The target was the peptidase C51 domain of the *Staphylococcus aureus* N-acetylmuramoyl-L-alanine amidase Sle1.

Target sequence: ASATTTNRGYNTPVFSHQNLYTWGQCTYHVFNRRAEIGKGISTYWWNANNWDNAAAADGYTIDNRPTVGSIAQTDVGYYGHVMFVERVNNDGSILVSEMNYSAAPGILTYRTVPAYQVNNYRYIH

Starting antibody Fv, numbered sequentially along each chain: VH: EVQLVQSGAEVKKPGSSVKVSCKASGYNVILLEAHWVRQAPGQGLEWIGEINTKNGKTKYNQKFKDRATLTVDKSTSTAYMELSSLRSEDTAVYYCARLVLYRGKPPGIVWGQGTLVTVSS VL: DIQMTQSPSSVSASVGDRVTITCKASQSIGDYLAWYQQKPGKSPKLLIYKAYGRASGVPSRFSDSGSGTDFTLTISSLQPEDFATYFCQQWYEGTWTFGGGTKVEIK

A model of the two together, with the target as the first chain:
């Protein structure tokens, strides 16, 4: 992996790993989506609730402010949950894409997180 | 390297409880889920359960769900397994095992040295 | 619960022999299988996470094959230090189940 400082001062290391996350899970989707935008992440971060700690150890910037292409992460649930930020709206809400949230594993869904809930998540840049 | 050190051997009477500790030490490592596994004399390995050390949530083997309690003290990096209503067939070596993550490497697993629990009258 | 059926329960072999040990899962577990070696009086030692390969320091004579429900551990040329009991283990969806073990005896 290489470590870089990109995009508004965020440190965004880039990995070129095969996706070893379980097919159809939230982690699987977000891994693929990050790879698609040239910001591939490690395949070794384990469960979603560990992604903030694992990303920090790999040198990623983590804060409470969403950006397009960042990973929204929560510890809620046994394994936690991760989502890909597709859009940041002018009203402060965000559009996320995710798997294994409201639909079965492997089914991609989108939802809008209203502005007052955006700070409930950590964002891995 | 990460090391897991378990509490010492115990001799218990039927009907009592035992609590085994597992203290982790290590540098530059993320400690993931803790698992507990036992091995009766001359027998194979039997999973008791896991604890997610970030949120404290647990999963148990159905065989043990009514008698086993897994806890963690994050401030001391120590995991605990308590087994109540002990019977002679609970005589076994009890192991802790922890998933570990080193920077840039696949997850690994580290095992404690084992704790012999003997249940006899 | 996912049951792991491991065979044989024991095998006697000579140094240099090829030893194979099989595990069958009661349902598909994909590649979520691990192999362990345990010597008397010691904790289990990870040999292989199928998803990630051989653990660090494990000799190349240890290899695995299979996917889904049928898995094999192979020791290509048995050495005296390979006298031990071997276990398979599934870790699909966060639960663990072990095979019954295979005791490998030299000679």
């Amino acid at each position: 992996a290489s470590a870089t400082t990109t995009n508004r001062g965020y440190n965004t290391p880039v990995f070129s790993h095969q996706n070893l996350y379980t097919w159809g899970q939230c982690t699987y989707h977000v891994f693929n989506r990050r790879a698609e935008i040239g910001k591939g992440i490690s395949t070794y971060w384990w469960n979603a609730n560990n992604w903030d700690n694992a990303a920090a150890a790999d040198g990623y910037t983590i804060d409470n402010r969403p950006t397009v292409g960042s990973i929204a992460q929560t510890d809620v649930g046994y394994y936690g949950h991760v989502m890909f930020v597709e859009r940041v709206n002018n009203d402060g809400s965000i559009l996320v894409s995710e798997m294994n949230y409201s639909a079965a594993p492997g089914i991609l869904t989108y939802r809008t997180v209203p502005a007052y809930q955006v700070n409930n998540y950590r964002y891995i840049h | 390297e990460v090391q897991l050190v378990q509490s010492g051997a115990e001799v218990k009477k039927p009907g009592s409880s035992v609590k085994v500790s597992c203290k982790a030490s290590g540098y530059n490592v993320i400690l993931l889920e803790a698992h507990w596994v036992r091995q009766a004399p001359g027998q194979g390995l039997e999973w008791i359960g896991e604890i997610n050390t970030k949120n404290g949530k647990t999963k148990y083997n159905q065989k043990f769900k009514d008698r086993a309690t897994l806890t963690v003290d994050k401030s001391t990096s120590t995991a605990y397994m308590e087994l109540s209503s002990l019977r002679s067939e609970d005589t076994a070596v009890y192991y802790c095992a922890r998933l570990v993550l080193y920077r840039g490497k696949p997850p690994g697993i580290v095992w404690g040295q084992g704790t012999l629990v003997t249940v006899s009258s | 619960d996912i049951q792991m059926t491991q065979s044989p329960s024991s095998v006697s072999a000579s140094v240099g022999d090829r030893v194979t040990i099989t595990c069958k899962a009661s349902q598909s577990i994909g590649d979520y299988l691990a192999w362990y070696q345990q010597k008397p009086g010691k904790s289990p030692k990870l040999l292989i996470y199928k998803a990630y390969g051989r653990a660090s320091g494990v000799p190349s004579r240890f290899s695995d094959s299979g996917s889904g429900t049928d898995f094999t551990l192979t020791i290509s040329s048995l050495q005296p230090e390979d006298f031990a009991t071997y276990f398979c283990q599934q870790w699909y969806e966060g639960t663990w189940t072990f095979g019954g073990g295979t005791k490998v005896e030299i000679k």

All structures and outcomes below are computed predictions, and none was checked by experiment.

## Trial 1: VL Y32K

With Y32K in CDR-L1, the modelled interface improved, and this design became the running best. Both tyrosine and lysine hydrogen-bonded to target Thr22, so the contacts did not explain the preference for a flexible, charged side chain.

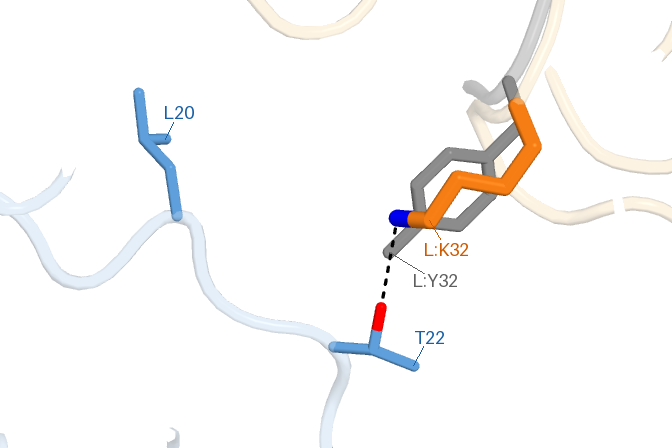
VL Y32K beside target Leu20 and Thr22, with the old side chain gray, the new one orange and target residues blue. In every panel, a dashed line is a polar contact in that particular model; the text follows the consensus of the predictions, so the two can differ.

## Trial 2: VH L101T + I109T

The CDR-H3 pair L101T + I109T left the ranking about level and was not kept. The shorter threonine at VH 101 gave up most of leucine's packing on target Tyr44, while VH 109 made no lasting contact either way. Rearranged packing around CDR-H1 may have compensated.

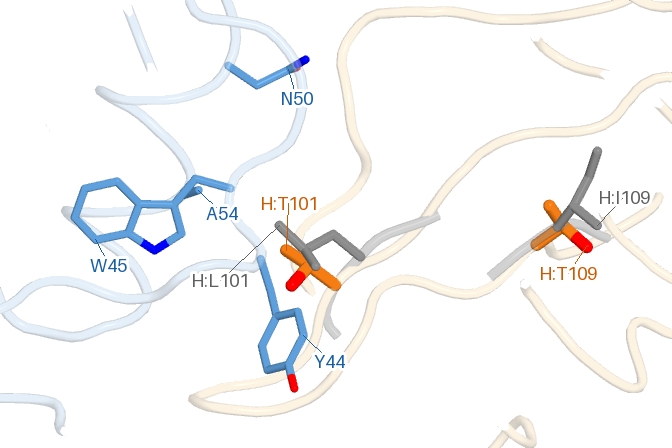
VH L101T + I109T with target Tyr44, Trp45, Asn50 and Ala54.

## Trial 3: VH E50I + VL K32Q

Combining E50I in CDR-H2 with K32Q in CDR-L1 decreased predicted affinity. Isoleucine could not reproduce the hydrogen bond from VH Glu50 to target Tyr78, and VL Gln32 only grazed target Thr22. Bonds to target Asn47 and Tyr79 also disappeared. Lost polar contacts were a likely cause, though neither replacement was tested alone.

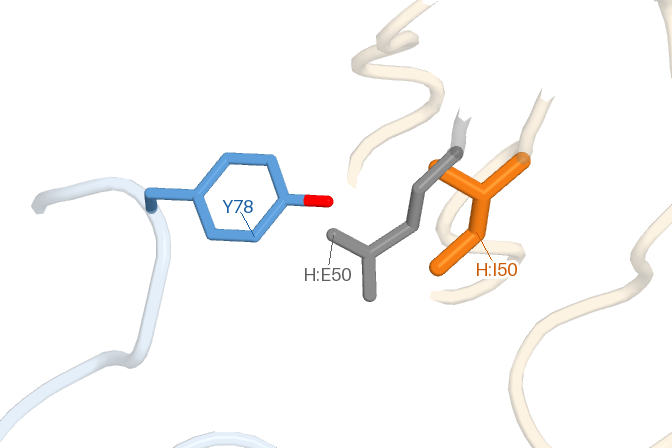
VH E50I beside target Tyr78.

## Trial 4: VL I29V + A51R

I29V + A51R, in CDR-L1 and CDR-L2, ranked higher, and both were carried forward. Where alanine had scarcely reached target Leu20, VL Arg51 packed against it and hydrogen-bonded to its backbone and to target Thr22. VL 29 had no stable contact before or after, but this trial could not show which replacement mattered.

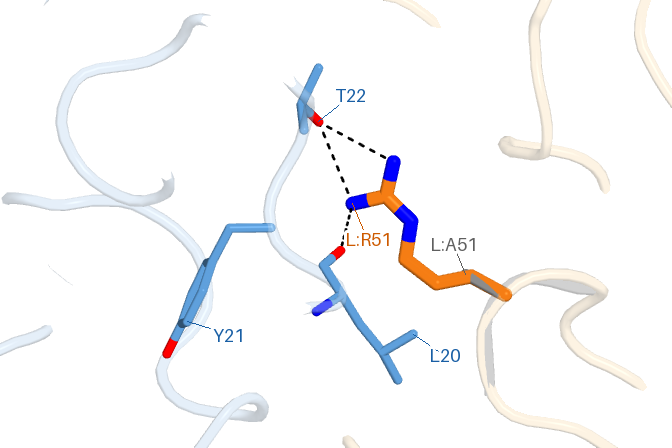
VL A51R with target Leu20, Tyr21 and Thr22.

## Trial 5: VH K105R + VL W91F

K105R in CDR-H3 with W91F in CDR-L3 was disfavored by the calculation. VH 105 stayed at the fringe of target Tyr44, and VL Phe91 still lay against target Trp46. However, VH Glu33 lost its hydrogen bonds to target Trp46 and Asn47, perhaps because the smaller ring supported that region less well.

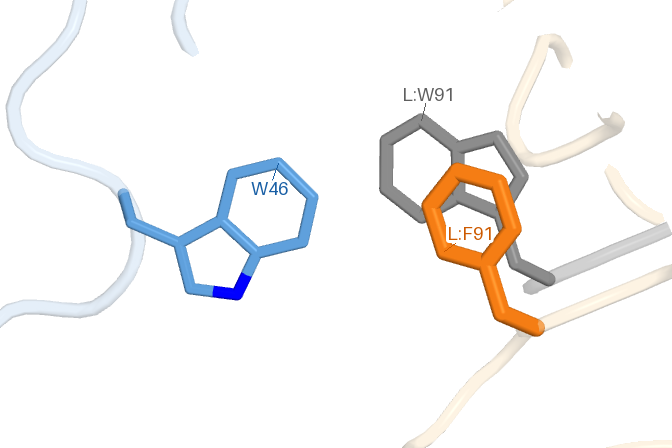
VL W91F beside target Trp46.

## Trial 6: VH E33Q + L101S

After E33Q + L101S, in CDR-H1 and CDR-H3, the modelled interface deteriorated. Glutamine did not retain glutamate's hydrogen bonds to target Trp46 and Asn47, and the small, polar serine lost leucine's packing on target Tyr44. Either loss could have contributed.

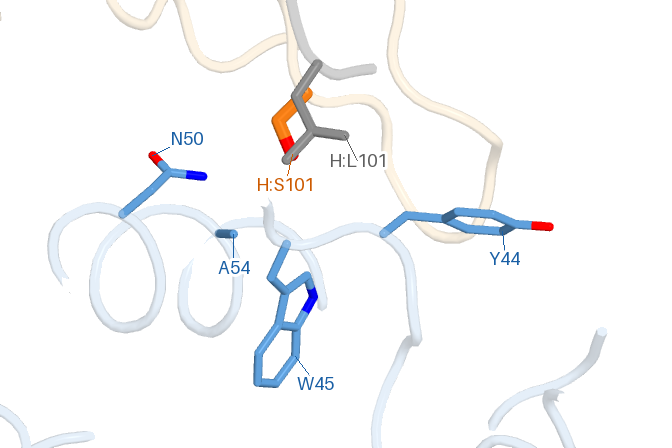
VH L101S with target Tyr44, Trp45, Asn50 and Ala54.

## Trial 7: VH K54L

The single CDR-H2 replacement K54L decreased predicted affinity sharply. Lysine had formed salt bridges with target Asp52 and Asp75 and a hydrogen bond to the target Asn49 backbone, despite the like charge of target Arg122 nearby. Leucine can make none of these bonds, suggesting that an anchor had been removed. The resulting pose was too uncertain to interpret.

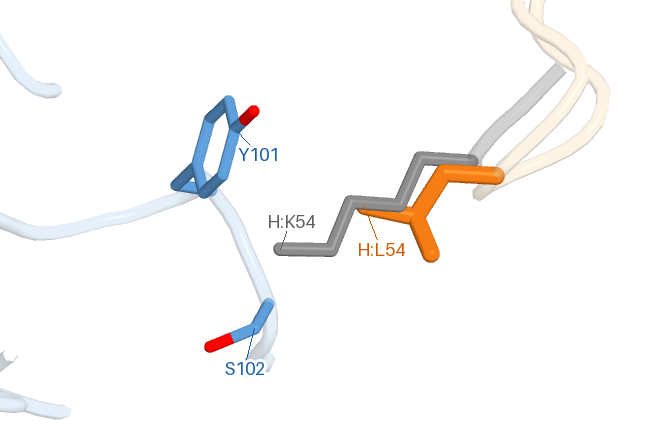
VH K54L with target Tyr101 and Ser102, the old binder laid onto the new pose.

## Trial 8: VH K105E + VL R51I

K105E in CDR-H3 with R51I in CDR-L2 made little difference to the ranking, so the running best stood. VH 105 only brushed target Tyr44 with either charge. VL Ile51 lost arginine's hydrogen bonds to target Leu20 and Thr22, which suggested that they contributed little.

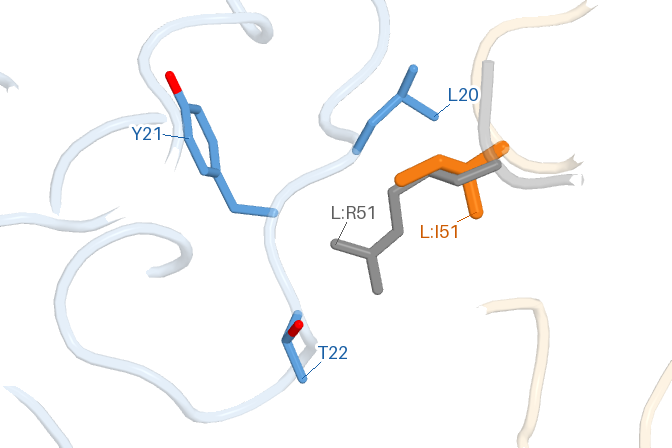
VL R51I with target Leu20, Tyr21 and Thr22.

## Trial 9: VH P107M

The design carrying P107M in CDR-H3 ranked lower. Proline had rested against both Tyr44 and Trp46 of the target, whereas methionine kept only Trp46, and VL Tyr52 also lost its packing on target Tyr44. Proline's rigid ring may have shaped the loop to meet both aromatics.

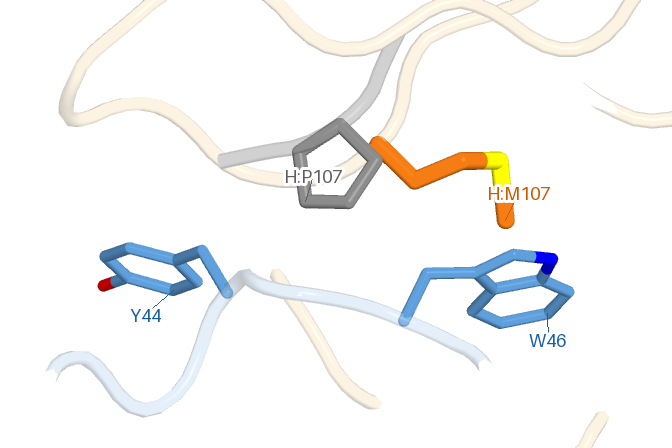
VH P107M with target Tyr44 and Trp46.

## Trial 10: VH E33Q

Tried alone, E33Q in CDR-H1 was disfavored by the calculation. Hydrogen bonds to target Trp46 and Asn47 again gave way to glancing contacts. Because glutamine is nearly the same size as glutamate, the likely requirement was the carboxylate, whose oxygens can both accept hydrogen bonds.

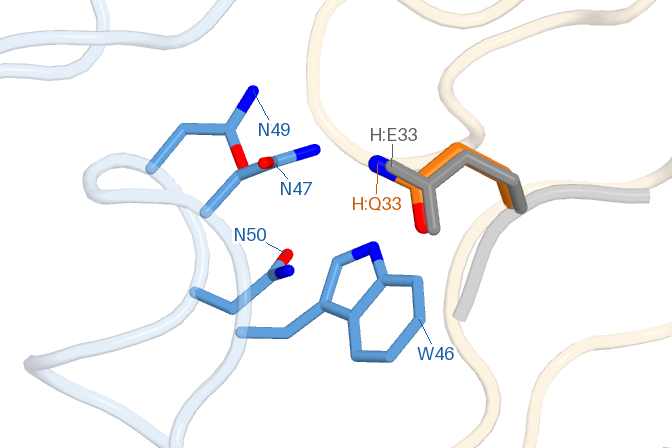
VH E33Q with target Trp46, Asn47, Asn49 and Asn50.

## Trial 11: VH K59Y

With K59Y in CDR-H2, predicted affinity decreased. Tyrosine preserved the packing on target Tyr78 but not lysine's hydrogen bond to target Tyr79. VH Glu33 also lost its bonds to target Trp46 and Asn47, so the bulky ring may have disturbed the fit more widely.

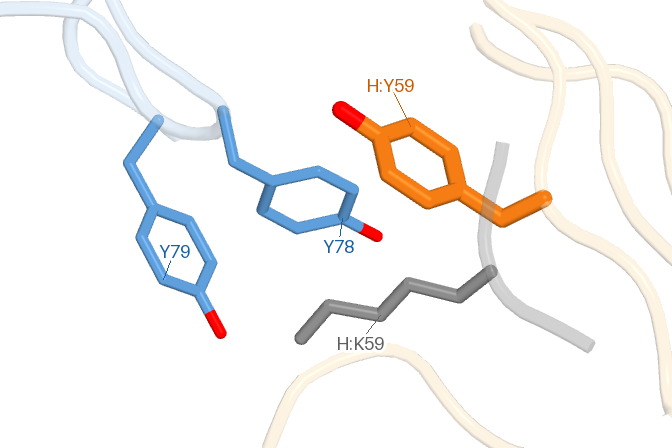
VH K59Y beside target Tyr78 and Tyr79.

## Trial 12: VL R51I

On its own, R51I in CDR-L2 left predicted affinity essentially unchanged and was not adopted. Isoleucine made only marginal contact with target Leu20 and no bond to target Thr22. Arginine's hydrogen bonds therefore appeared dispensable, possibly because water could satisfy the same groups.

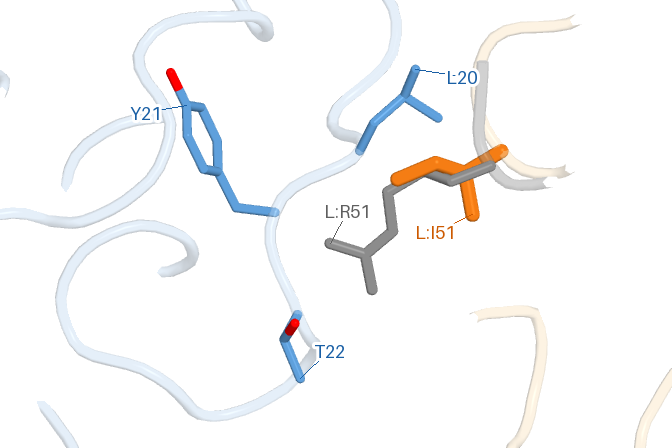
VL R51I near target Leu20, Tyr21 and Thr22.

## Trial 13: VH N52Q + VL R51P

N52Q in CDR-H2 with R51P in CDR-L2 was favored by the calculation and became the running best. VH Asn52 had bonded to the target Tyr78 backbone; the longer glutamine packed on that residue and hydrogen-bonded to target Asn49. VL Pro51 lay against target Leu20 without arginine's bonds, while VH Glu33 and VL Tyr49 gained packing on target Trp46. The credit could not be divided between the replacements.

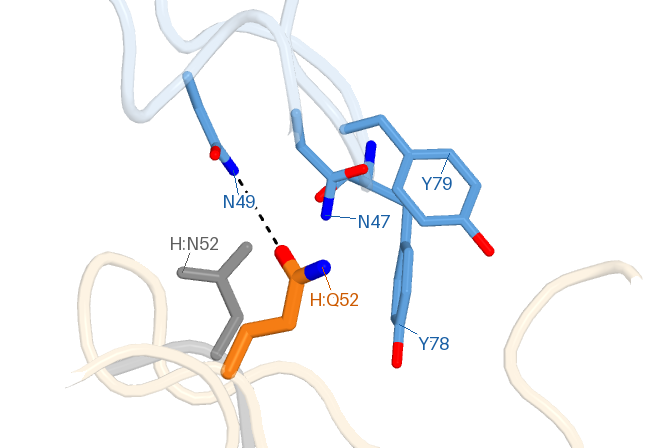
VH N52Q with target Asn47, Asn49, Tyr78 and Tyr79.

## Trial 14: VH L99H

L99H in CDR-H3 ranked about level with the running best, and leucine was retained. Histidine packed against target Trp46 as leucine had, suggesting that a more polar side chain of similar bulk could serve here.

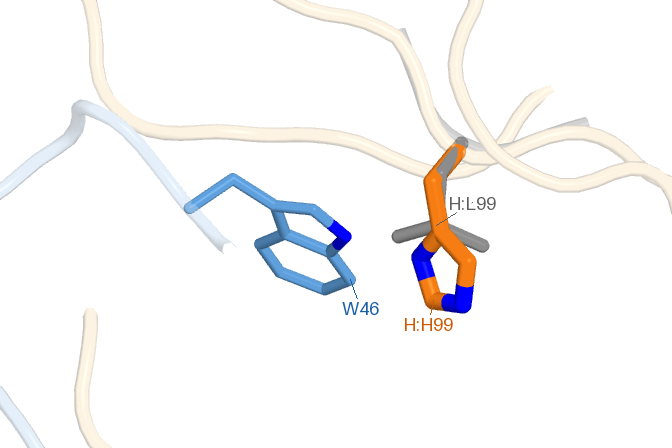
VH L99H beside target Trp46.

## Trial 15: VH K105E

The CDR-H3 charge reversal K105E was neither favored nor disfavored by the calculation and was set aside. Both side chains merely skirted target Tyr44, consistent with a peripheral position where charge mattered little.

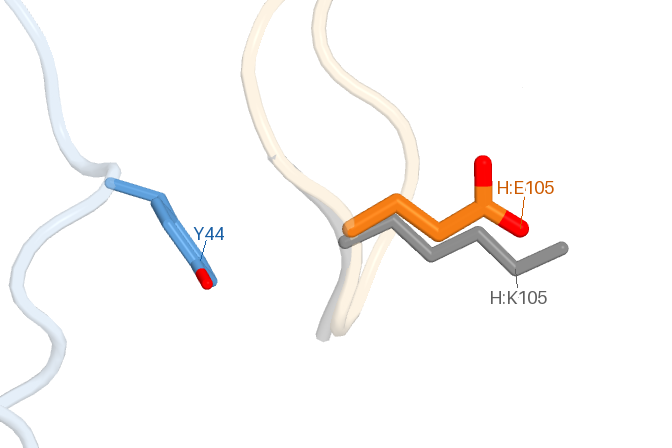
VH K105E near target Tyr44.

## Trial 16: VH Q52N + L101V

With Q52N + L101V, in CDR-H2 and CDR-H3, the modelled interface deteriorated. Asparagine lost the bond to target Asn49 and the packing on target Tyr78, and valine hardly reached target Tyr44. Since threonine at VH 101 had been tolerated in trial 2, shortening VH 52 was the likelier cause, although it was not isolated.

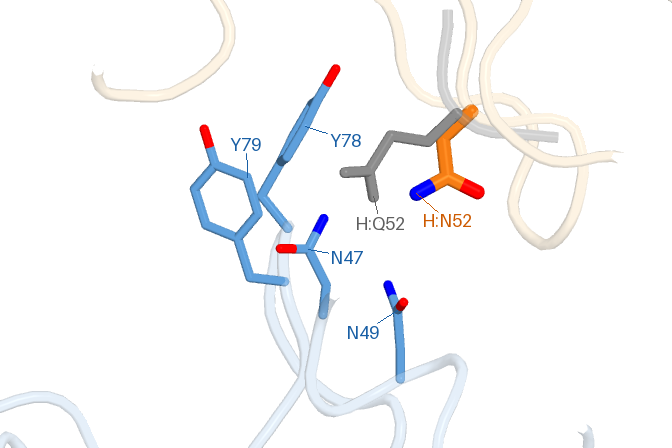
VH Q52N with target Asn47, Asn49, Tyr78 and Tyr79.

## Trial 17: VH Q52Y + K54H

The CDR-H2 pair Q52Y + K54H ranked far lower. Tyrosine packed on target Trp46 and still bonded to target Asn49, while histidine hydrogen-bonded to Asn49, Asn50 and Asn53 on the target helix. The salt bridges to target Asp52 and Asp75 were gone, however. Together with K54L, this suggested that hydrogen bonds from a mostly neutral histidine could not replace lysine's charge, though tyrosine may have added to the cost.

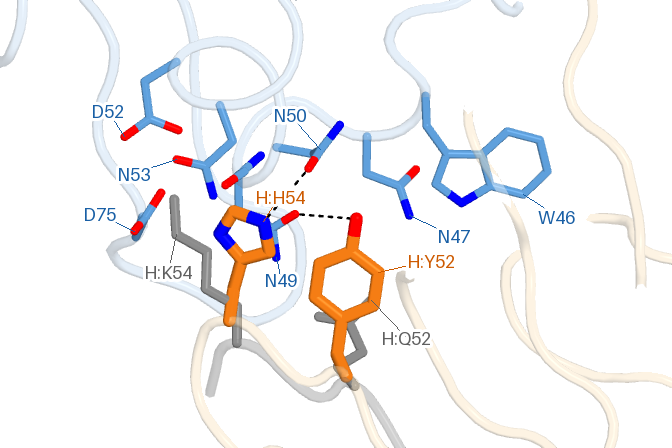
VH Q52Y + K54H with target Trp46, Asn49, Asn50, Asp52, Asn53 and Asp75.

## Trial 18: VH K57M + P106W

K57M + P106W, in CDR-H2 and CDR-H3, decreased predicted affinity. VH 57 still packed on target Tyr78 and VH 106 on target Tyr44, so the local contacts offered no explanation. The cost may have been indirect, as VH Glu33 lost its bond to target Asn47 and VH Arg103 its hold on target Ala57.

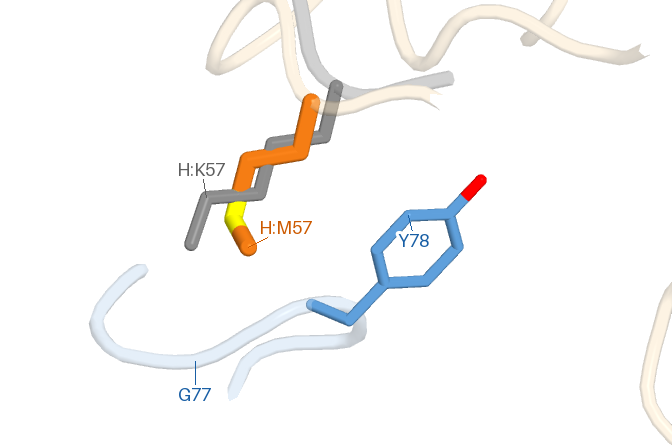
VH K57M beside target Gly77 and Tyr78.

## Trial 19: VH E33T + P106V

E33T + P106V, in CDR-H1 and CDR-H3, was disfavored by the calculation. Valine maintained proline's packing on target Tyr44, but the short, neutral threonine lost the hydrogen bonds to target Trp46 and Asn47. This echoed E33Q, although a contribution from valine could not be excluded.

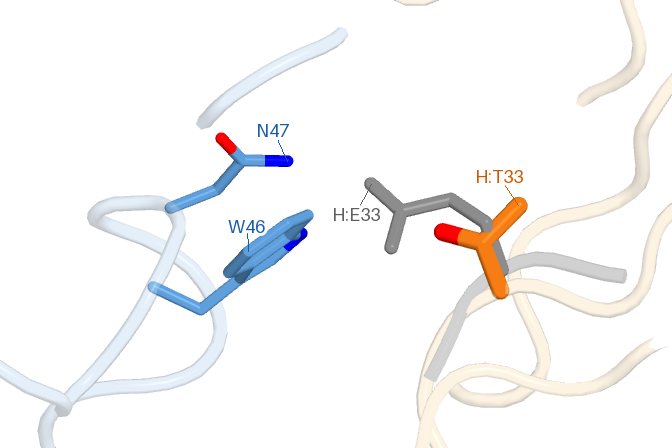
VH E33T with target Trp46 and Asn47.

## The final design and what the predictions favor

The best design came from trial 13. It carried VH N52Q and VL I29V + Y32K + A51P, ranked far higher than the start, and had a confidently predicted interface.

Final sequence: VH: EVQLVQSGAEVKKPGSSVKVSCKASGYNVILLEAHWVRQAPGQGLEWIGEIQTKNGKTKYNQKFKDRATLTVDKSTSTAYMELSSLRSEDTAVYYCARLVLYRGKPPGIVWGQGTLVTVSS VL: DIQMTQSPSSVSASVGDRVTITCKASQSVGDKLAWYQQKPGKSPKLLIYKPYGRASGVPSRFSDSGSGTDFTLTISSLQPEDFATYFCQQWYEGTWTFGGGTKVEIK

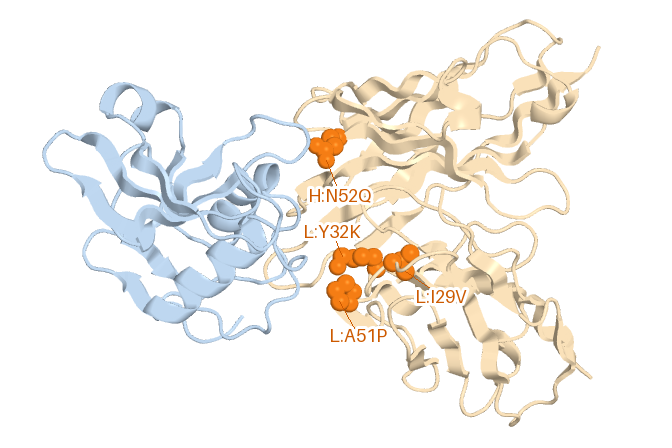
The final complex, with the target pale blue, the binder pale orange and side chains that differ from the start as orange spheres.

Above all, the predictions favored lysine at VH 54, pairing its positive charge with target Asp52 and Asp75. They also favored a carboxylate at VH 33 to bond with target Trp46 and Asn47. Around target Tyr78 and Tyr79, the preferred residues were polar: VH Glu50, Gln52 and Lys59, with Gln52 long enough to reach target Asn49. Of those three positions, only VH 59 was tested alone.

Target Tyr44 and Trp46 were best served by close packing from VH Pro107 and, on the weaker evidence of paired replacements, VH Pro106 and VL Trp91. Lysine was preferred to tyrosine at VL 32, facing target Thr22. VH 99, VH 105 and VL 51 showed room for variation.

By these calculations, the changes to avoid were neutralizing VH 54 or VH 33, putting tyrosine at VH 59, and exchanging VH Pro107 for a flexible chain.